Side-chain changes in a minibinder for a Spirochaetota nucleotidyl transferase domain

The starting design is an 88-residue minibinder modelled against a polymerase nucleotidyl transferase domain-containing protein from an unclassified Spirochaetota bacterium. The target sequence may represent just one domain of that protein.

Target: MDKSIHQSLKDVFPFLKEKFGVSRIAVFGSTAKGAMMPDSDIDMVIEFEHPLGLEFYDLNRFLRNYLHRRVDILTPEGLKSIRSERIKRSIMESLIYV

Starting design: MKLEDIDLEKAMTAIGYAIQNQSGYDLEYDEEEGYAIYKVTLPLKNGEEITLYIRVLNESYIDSYEELEENYKKGIAEGLEKHEEEEQ

Co-folded model of the target and the binder:
């Protein structure tokens, strides 16, 4: 299952780069640990070449439809904004890049 | 202050950027309902700004721009109410 998500993201990456300016994708949480439940959300850190504004919603909708699961998208800026250093470090240590 | 004082068209974009630049992983996230709280600075129609904390449903639950707008409007209205309470 986690291997399937990894391959799906790898397959769609060229489109994400061209359409949304995505430069890098990582997963964390249950997807990264191989502990996904059948309806688990997919936690991702996505890096962009430029800010998106409302297109950030378009990306979320696309990925949800493509992966058949809700997605939680965090940027490097969002990760940096996390107040809990413990949570922030836990995420950074668990990242698996696609 | 009321929702109608907000420049909603510009506010939609501002909220989009705020969500991109912040995390919903802090203590006020409700995973069962999918809500997160964001700090946003929104333009008023008179050219001034207001900074609010808004509670909005995660975009992964939203199926259209109409629903997205309603989601943000609800978050702004609730944020304005809390802002007024804190000013008193």
């Amino acid at each position: 299952m986690d291997k399937s998500i990894h391959q799906s993201l790898k397959d769609v990456f060229p489109f994400l780069k061209e359409k949304f300016g995505v430069s890098r994708i990582a997963v964390f949480g249950s997807t990264a640990k191989g502990a996904m439940m059948p309806d688990s959300d997919i936690d991702m850190v996505i890096e962009f070449e430029h800010p998106l504004g409302l297109e950030f919603y378009d990306l979320n909708r696309f990925l949800r439809n493509y992966l058949h699961r809700r997605v939680d998208i965090l940027t490097p800026e969002g990760l940096k904004s996390i107040r809990s250093e413990r949570i922030k470090r836990s995420i950074m240590e668990s990242l698996i890049y696609v | 202050m009321k929702l109608e004082d907000i420049d909603l068209e510009k506010a939609m974009t501002a909220i989009g950027y705020a969500i991109q630049n912040q995390s919903g992983y802090d203590l006020e996230y409700d995973e069962e309902e999918g809500y997160a709280i964001y700090k946003v600075t929104l333009p008023l129609k008179n050219g001034e700004e207001i900074t609010l904390y808004i509670r909005v449903l995660n975009e992964s639950y939203i199926d259209s721009y109409e629903e997205l707008e309603e989601n943000y409007k609800k978050g702004i209205a609730e944020g304005l109410e809390k802002h007024e309470e804190e000013e008193q």

The binder's first helix lies along target residues P51 to F56 and reaches across to target T75, E77 and S81 to R83. A binder loop, N58 to S64, runs past target Y57, N60, R64 and R70 to D72, and the second helix also rests against target Y57. All structures and binding effects here come from calculation and would have to be confirmed by experiment.

Mutations are always in the binder. Each mutant is made from the running best and compared with it, beginning with the starting design.

Mutant 1. S64G removes the side chain of a loop serine whose backbone hydrogen-bonds to target Y57. Predicted affinity is essentially unchanged. Glycine makes the same bond, which suggests that the serine side chain adds little. The running best keeps S64.

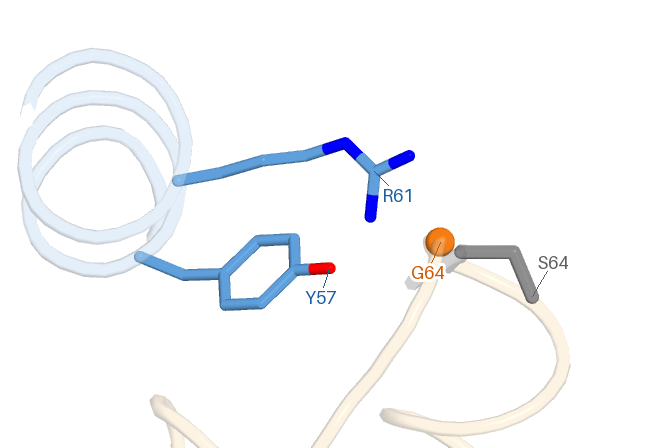
S64G beside target Y57 and R61, with the old side chain in gray, the new one in orange and target residues in blue. The close-ups each come from a single predicted structure, whose polar contacts are dashed; only those that persist from model to model count as bonds in the text.

Mutant 2. Y29Q+I62F alters a loop tyrosine with no persistent target contact and an isoleucine that lies against target Y57 and bonds to it through the backbone. The pair is disfavored by the calculation. Q29 also makes no lasting contact. F62 keeps the backbone bond and adds one to target R64, but loses the side-chain packing, and binder N58 loses its bond to target D72. A rigid ring may fit here less well than isoleucine, although Y29Q could share the blame.

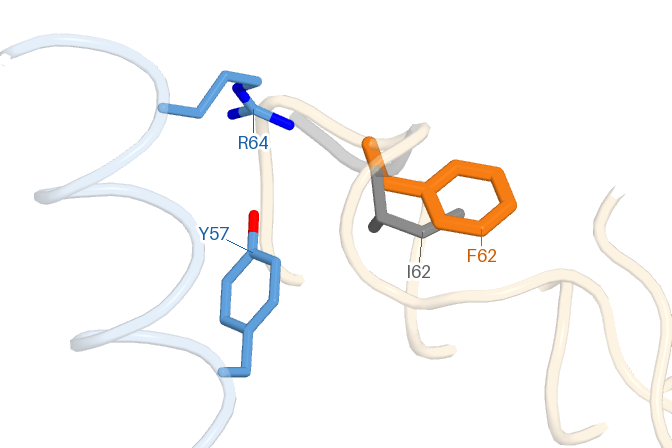
I62F with target Y57 and R64.

Mutant 3. Q20N shortens a first-helix glutamine that touches target P51 and F56, hydrogen-bonds to the backbone of target L52 and G53, and bonds through its own backbone to target T75. Predicted affinity decreases. Asparagine still meets target F56 and T75 but loses P51, L52 and G53. With one methylene fewer, its amide probably cannot reach the target loop.

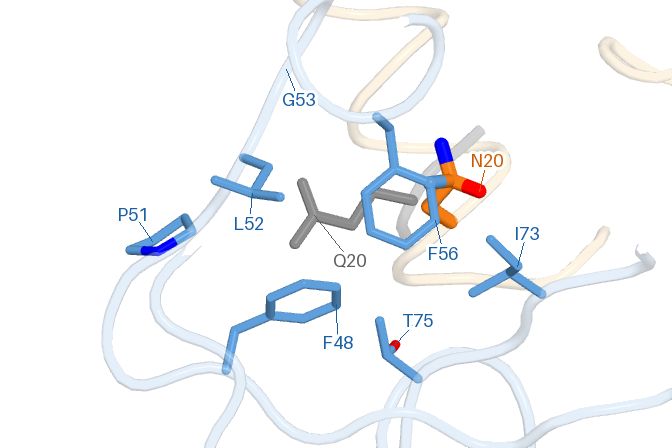
Q20N among target P51, L52, G53, F56 and T75.

Mutant 4. I62E puts a charge in place of the isoleucine resting on target Y57. This mutant underperforms severely in silico, and no reliable bound arrangement emerges. The likely cost is replacing a nonpolar contact with a carboxylate that prefers water.

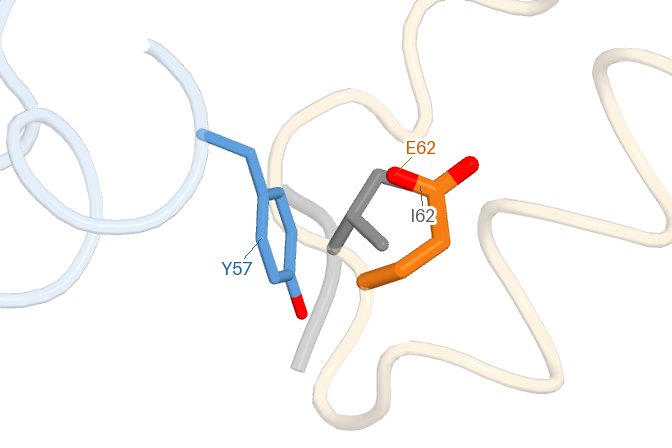
I62E next to target Y57.

Mutant 5. Y17K replaces a first-helix ring that covers target P51 and G53. The calculation disfavors it. Lysine only grazes target L52 and G53, while binder Q20 loses its bond to target G53 and binder D26 its salt bridge to target R83. A broad ring seems to cover this proline and glycine surface better than a flexible, charged chain.

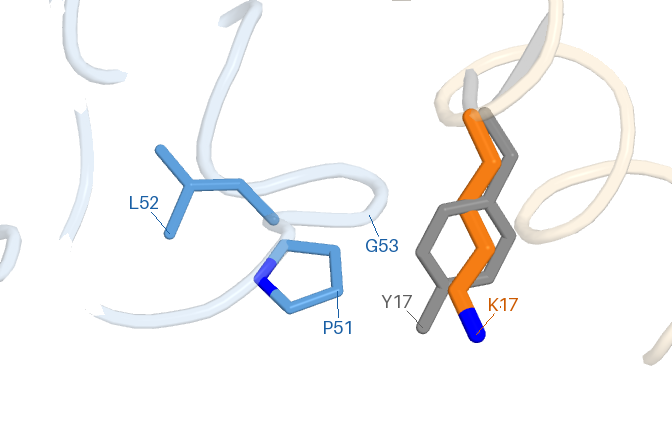
Y17K with target P51, L52 and G53.

Mutant 6. Q20D+N21Y changes the glutamine bonded to the target loop and its neighbor, which touches target E77. Predicted affinity decreases sharply, and the binder cannot be placed with confidence. Aspartate is short and lacks the amide that donates hydrogen bonds, a plausible cause, but the bulky tyrosine may also contribute.

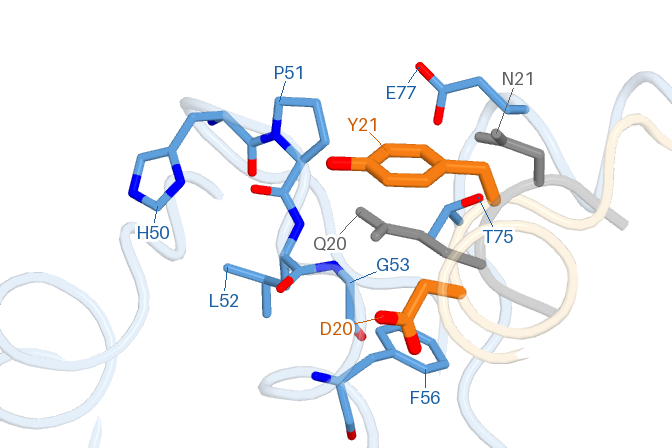
Q20D+N21Y laid onto the earlier design's pose, near target P51, L52, G53, F56, T75 and E77.

Mutant 7. Q20K+Q22I changes the same glutamine and another that only brushes target L74, G78 and S81. The pair is strongly disfavored by the calculation and yields no dependable complex. Lysine may bring an unwelcome charge next to target F56, though its effect cannot be separated from that of Q22I.

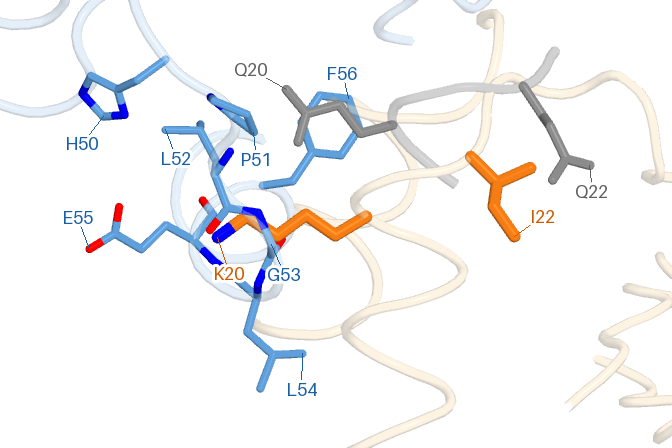
Q20K+Q22I laid onto the earlier design's pose, beside target H50 through F56.

Mutant 8. E59I replaces a loop glutamate that touches target Y57 and hydrogen-bonds to its backbone. Predicted affinity increases. Isoleucine gives up that bond but nestles against target F56, Y57 and N60. Binder Q20 also gains contact with target T75, and binder Y65 with target L54. Covering the aromatic patch with a nonpolar group is apparently worth more than the lost bond. This mutant becomes the running best.

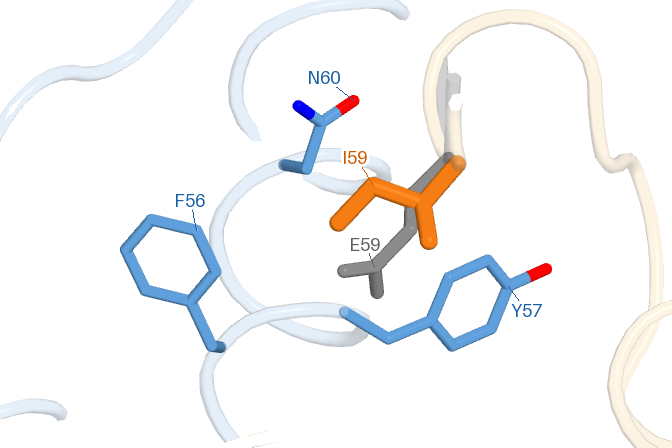
E59I against target F56, Y57 and N60.

Mutant 9. Y25F+Y65W removes the hydroxyls of two tyrosines. In the running best, Y25 touches target F28, L74 and I82 and bonds to target D43, while Y65 touches target L54 and Y57 and bonds to target D58. The mutant underperforms in silico. F25 merely skims target S81, and W65 keeps its packing without the hydrogen bond. Losing either bond to aspartate could explain the result.

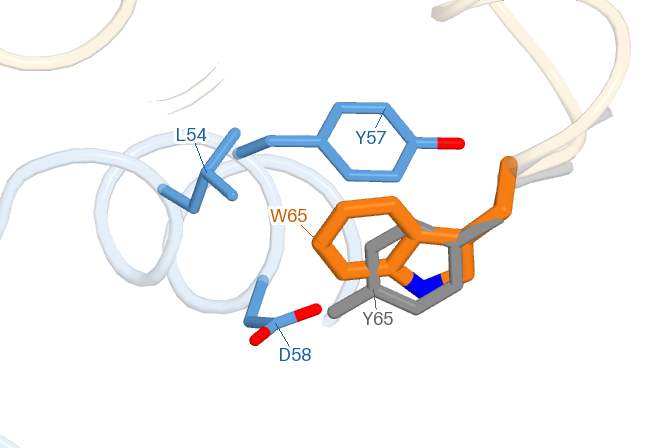
Y65W with target L54, Y57 and D58.

Mutant 10. Q20L+Y65V puts aliphatic side chains in place of the glutamine bonded to target L52 and G53 and the tyrosine bonded to target D58. Predicted affinity decreases steeply, with no trustworthy placement of the binder. Neither new side chain can hydrogen-bond, and valine has much less reach than tyrosine, so both may be responsible.

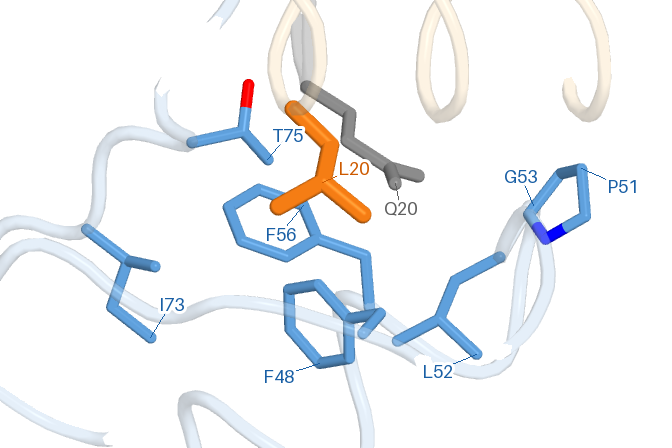
Q20L among target P51, L52, G53, F56 and T75.

Mutant 11. N21E+D26E alters the asparagine touching target E77 and an aspartate that lies against target I82 and R83, bonding to the R83 backbone. The pair is favored by the calculation. E21 only grazes target E77, G78 and S81, and E26 sits near the like charge of target D72, so their own contacts do not explain the gain. Binder S23, however, trades target S81 and I82 for contact with L74 and hydrogen bonds to T75, hinting that the helix settles differently. Both mutations pass into the running best.

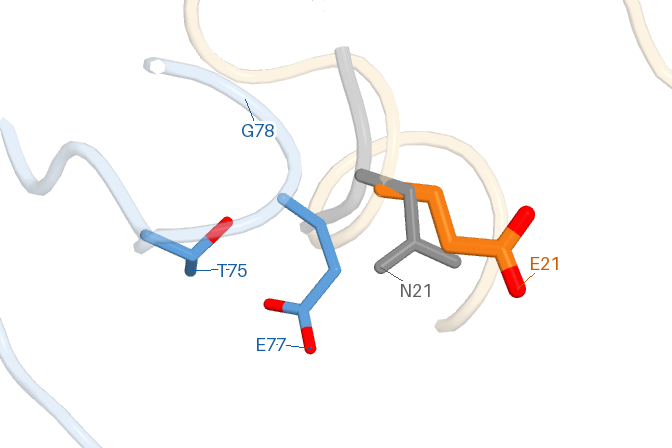
N21E near target T75, E77 and G78.

Mutant 12. S23A+L44D removes the hydroxyl from the serine now bonded to target T75 and puts a charge on a strand position with no regular target contact. The mutant underperforms by a wide margin in silico, and its binding mode is unresolved. Lost hydrogen bonding may matter, or aspartate may disturb the binder's own fold.

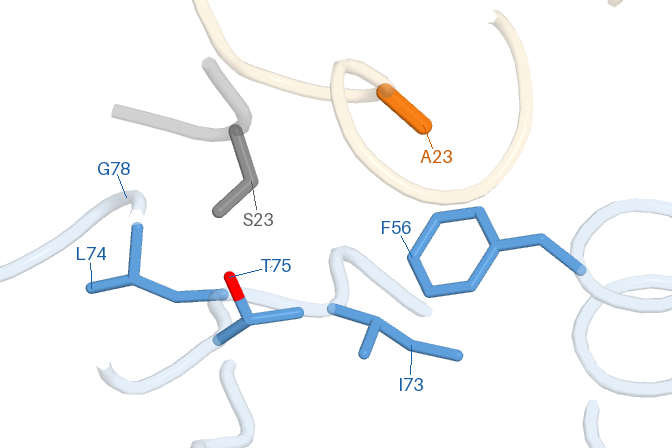
S23A laid onto the earlier design's pose, near target L74, T75 and G78.

Mutant 13. M12I replaces a first-helix methionine that meets target L54 in the starting design. The calculation strongly disfavors it. Isoleucine scarcely reaches that leucine. Its shorter, beta-branched chain may suit both the gap and the helix less well, though one weakened contact hardly explains so large an effect.

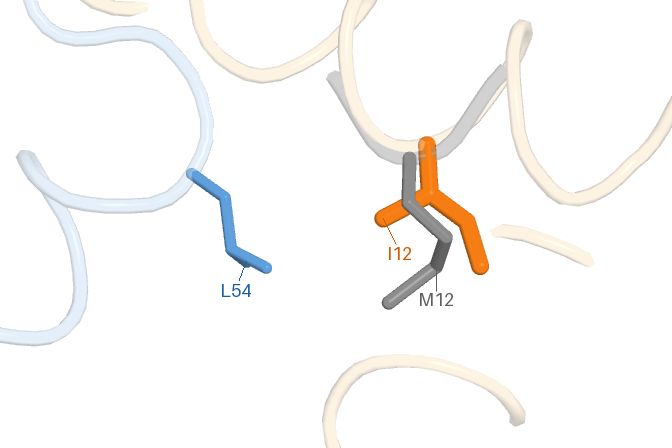
M12I beside target L54.

Mutant 14. G16L+E28Y changes a first-helix glycine that just brushes target G53 and L54, and a glutamate that touches target I82 and R83, bonds to the backbone of R83 and S84, and forms a salt bridge with R83. This mutant outperforms the running best in silico. L16 sits against target G53 and L54, whereas Y28 makes no lasting contact. Binder Y25 gains contact with target R83, and binder D63 a salt bridge to target R61, while some first-helix packing is lost. Leucine plausibly fills a gap and steadies the helix, but neither mutation is tested alone. Both are carried forward.

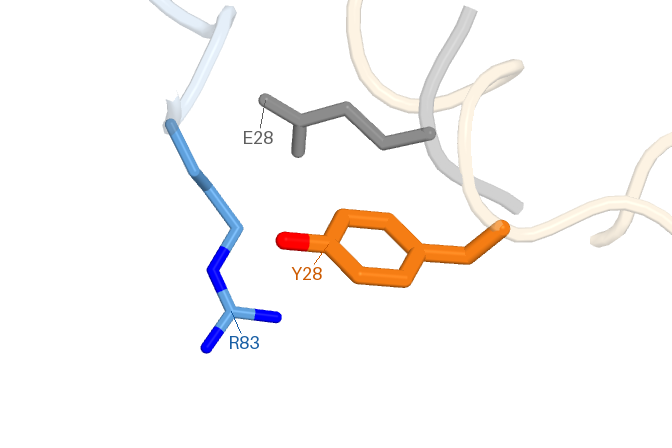
E28Y near target R83, with the old binder laid onto the new pose.

Mutant 15. L16E+L68M changes the leucine against target G53 and L54 and a second-helix leucine against target Y57. Predicted affinity decreases greatly, and no convincing complex forms in the model. A charge beside target L54 is the likelier cause, since methionine remains nonpolar, but the effects are not separated.

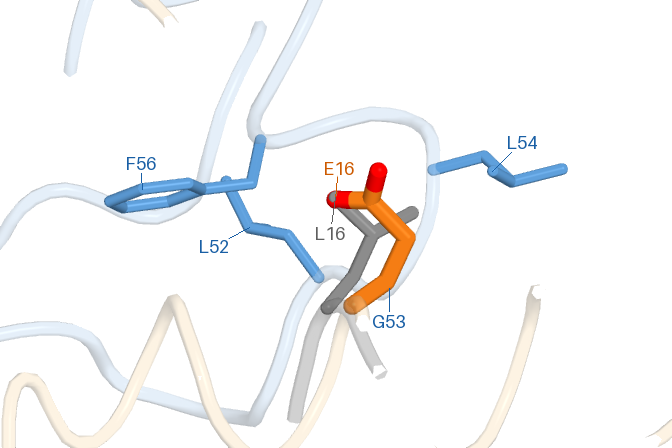
L16E with target L52, G53, L54 and F56.

Mutant 16. E21L replaces the glutamate lying at the fringe of target E77, G78 and S81. It is heavily disfavored by the calculation. Leucine makes closer contact with target E77, while binder Q20 loses its packing against target T75. The contacts do not account for the size of the loss, but this edge may prefer a polar residue such as asparagine or glutamate.

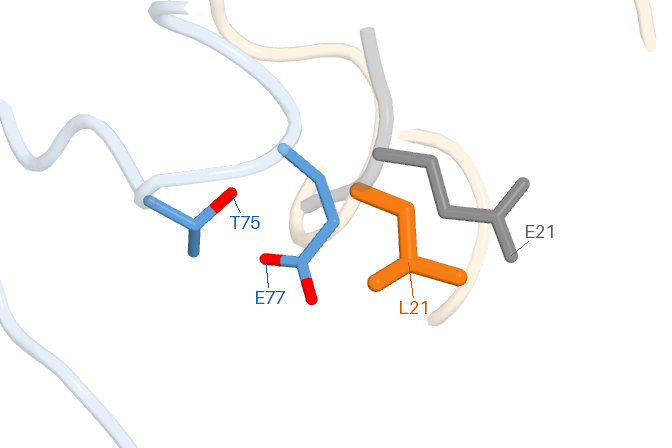
E21L near target T75 and E77.

Mutant 17. S23D+S60N alters two serines. S23 now only skims target L74, G78 and S81, while S60 rests on target R70 and bonds through its backbone to target R64 and R70. The pair underperforms in silico. D23 meets target S81 and I82, and N60 gains bonds to target N60 and V71, but binder N58 loses its bond to target D72. The new contacts may not repay the cost of accommodating larger polar groups.

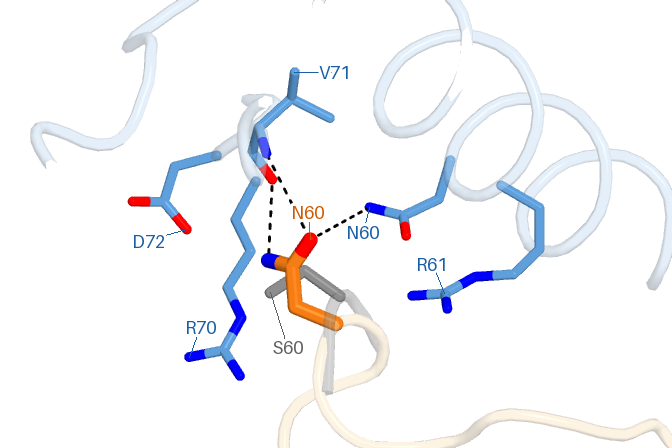
S60N with target N60, R61, R70, V71 and D72.

Mutant 18. E21L+L68F combines the mutation near target E77 with a ring in place of the leucine against target Y57. Predicted affinity decreases markedly. L21 only brushes target T75, E77 and G78, and F68 has no persistent target contact. E21L alone already gives a large predicted loss, so the cost of L68F is uncertain.

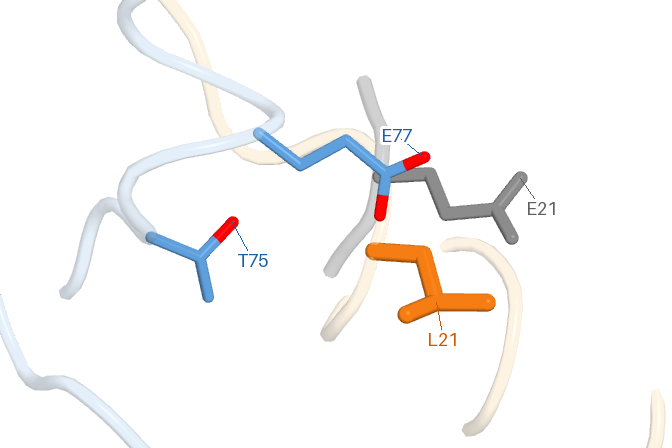
E21L beside target T75 and E77.

Mutant 19. L27W+L68A enlarges a first-helix leucine with no regular target contact and trims the leucine against target Y57. The mutant badly underperforms in silico and has no well-defined position on the target. Alanine probably cannot reach the tyrosine, and tryptophan may crowd its surroundings, so either could be at fault.

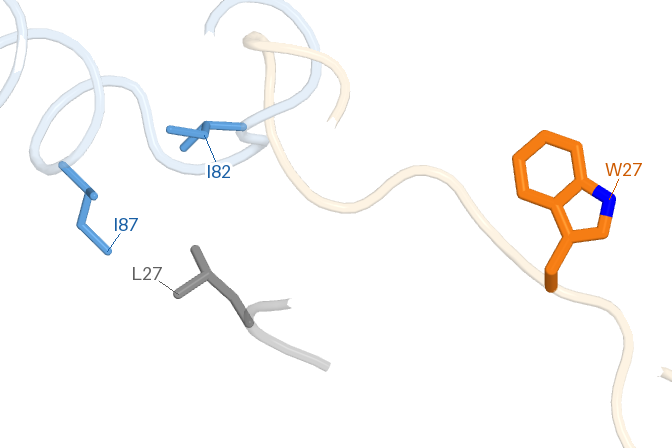
L27W laid onto the earlier design's pose, near target I82 and I87.

The best design overall is mutant 14, which carries G16L+N21E+D26E+E28Y+E59I. The calculation favors it far above the starting design, and its interface is predicted with confidence.

Final design: MKLEDIDLEKAMTAILYAIQEQSGYELYYDEEEGYAIYKVTLPLKNGEEITLYIRVLNISYIDSYEELEENYKKGIAEGLEKHEEEEQ

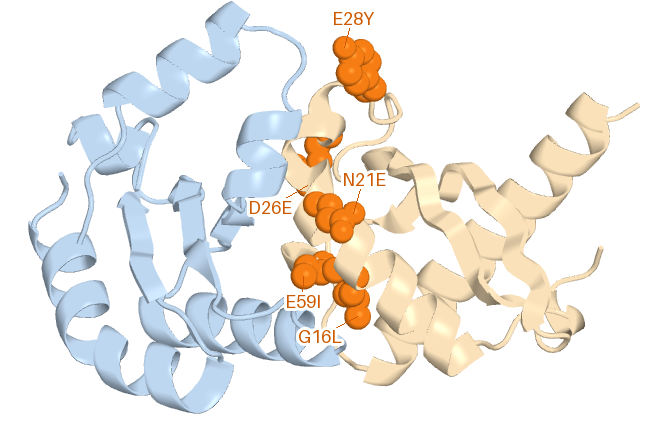
The final complex, with the target in pale blue, the binder in pale orange and side chains that differ from the start as orange spheres.

On this target, the predictions favor nonpolar cover for L54, F56 and Y57. Binder I59 and I62 have the clearest support, and L16, Y65 and L68 complete the patch. Along the target loop from P51 to G53, they favor a ring at binder position 17 and glutamine at 20, long enough to bond to the target backbone. Methionine is preferred to isoleucine at binder position 12, although it is not among the final contacts.

Polar contacts border this patch in the model: binder N58 bonds to target D72, Y65 to target D58, and D63 to target R61 and R64. The backbone of the binder loop also bonds to the target, and binder Y25, S60 and Y61 lie against target arginines. The predictions argue against a charge at binder position 62, lysine at 17, a shorter amide at 20 and leucine at 21. Less certainly, because these mutations came in pairs, they also discourage a charge at binder position 16 and loss of the tyrosine hydroxyls at 25 and 65.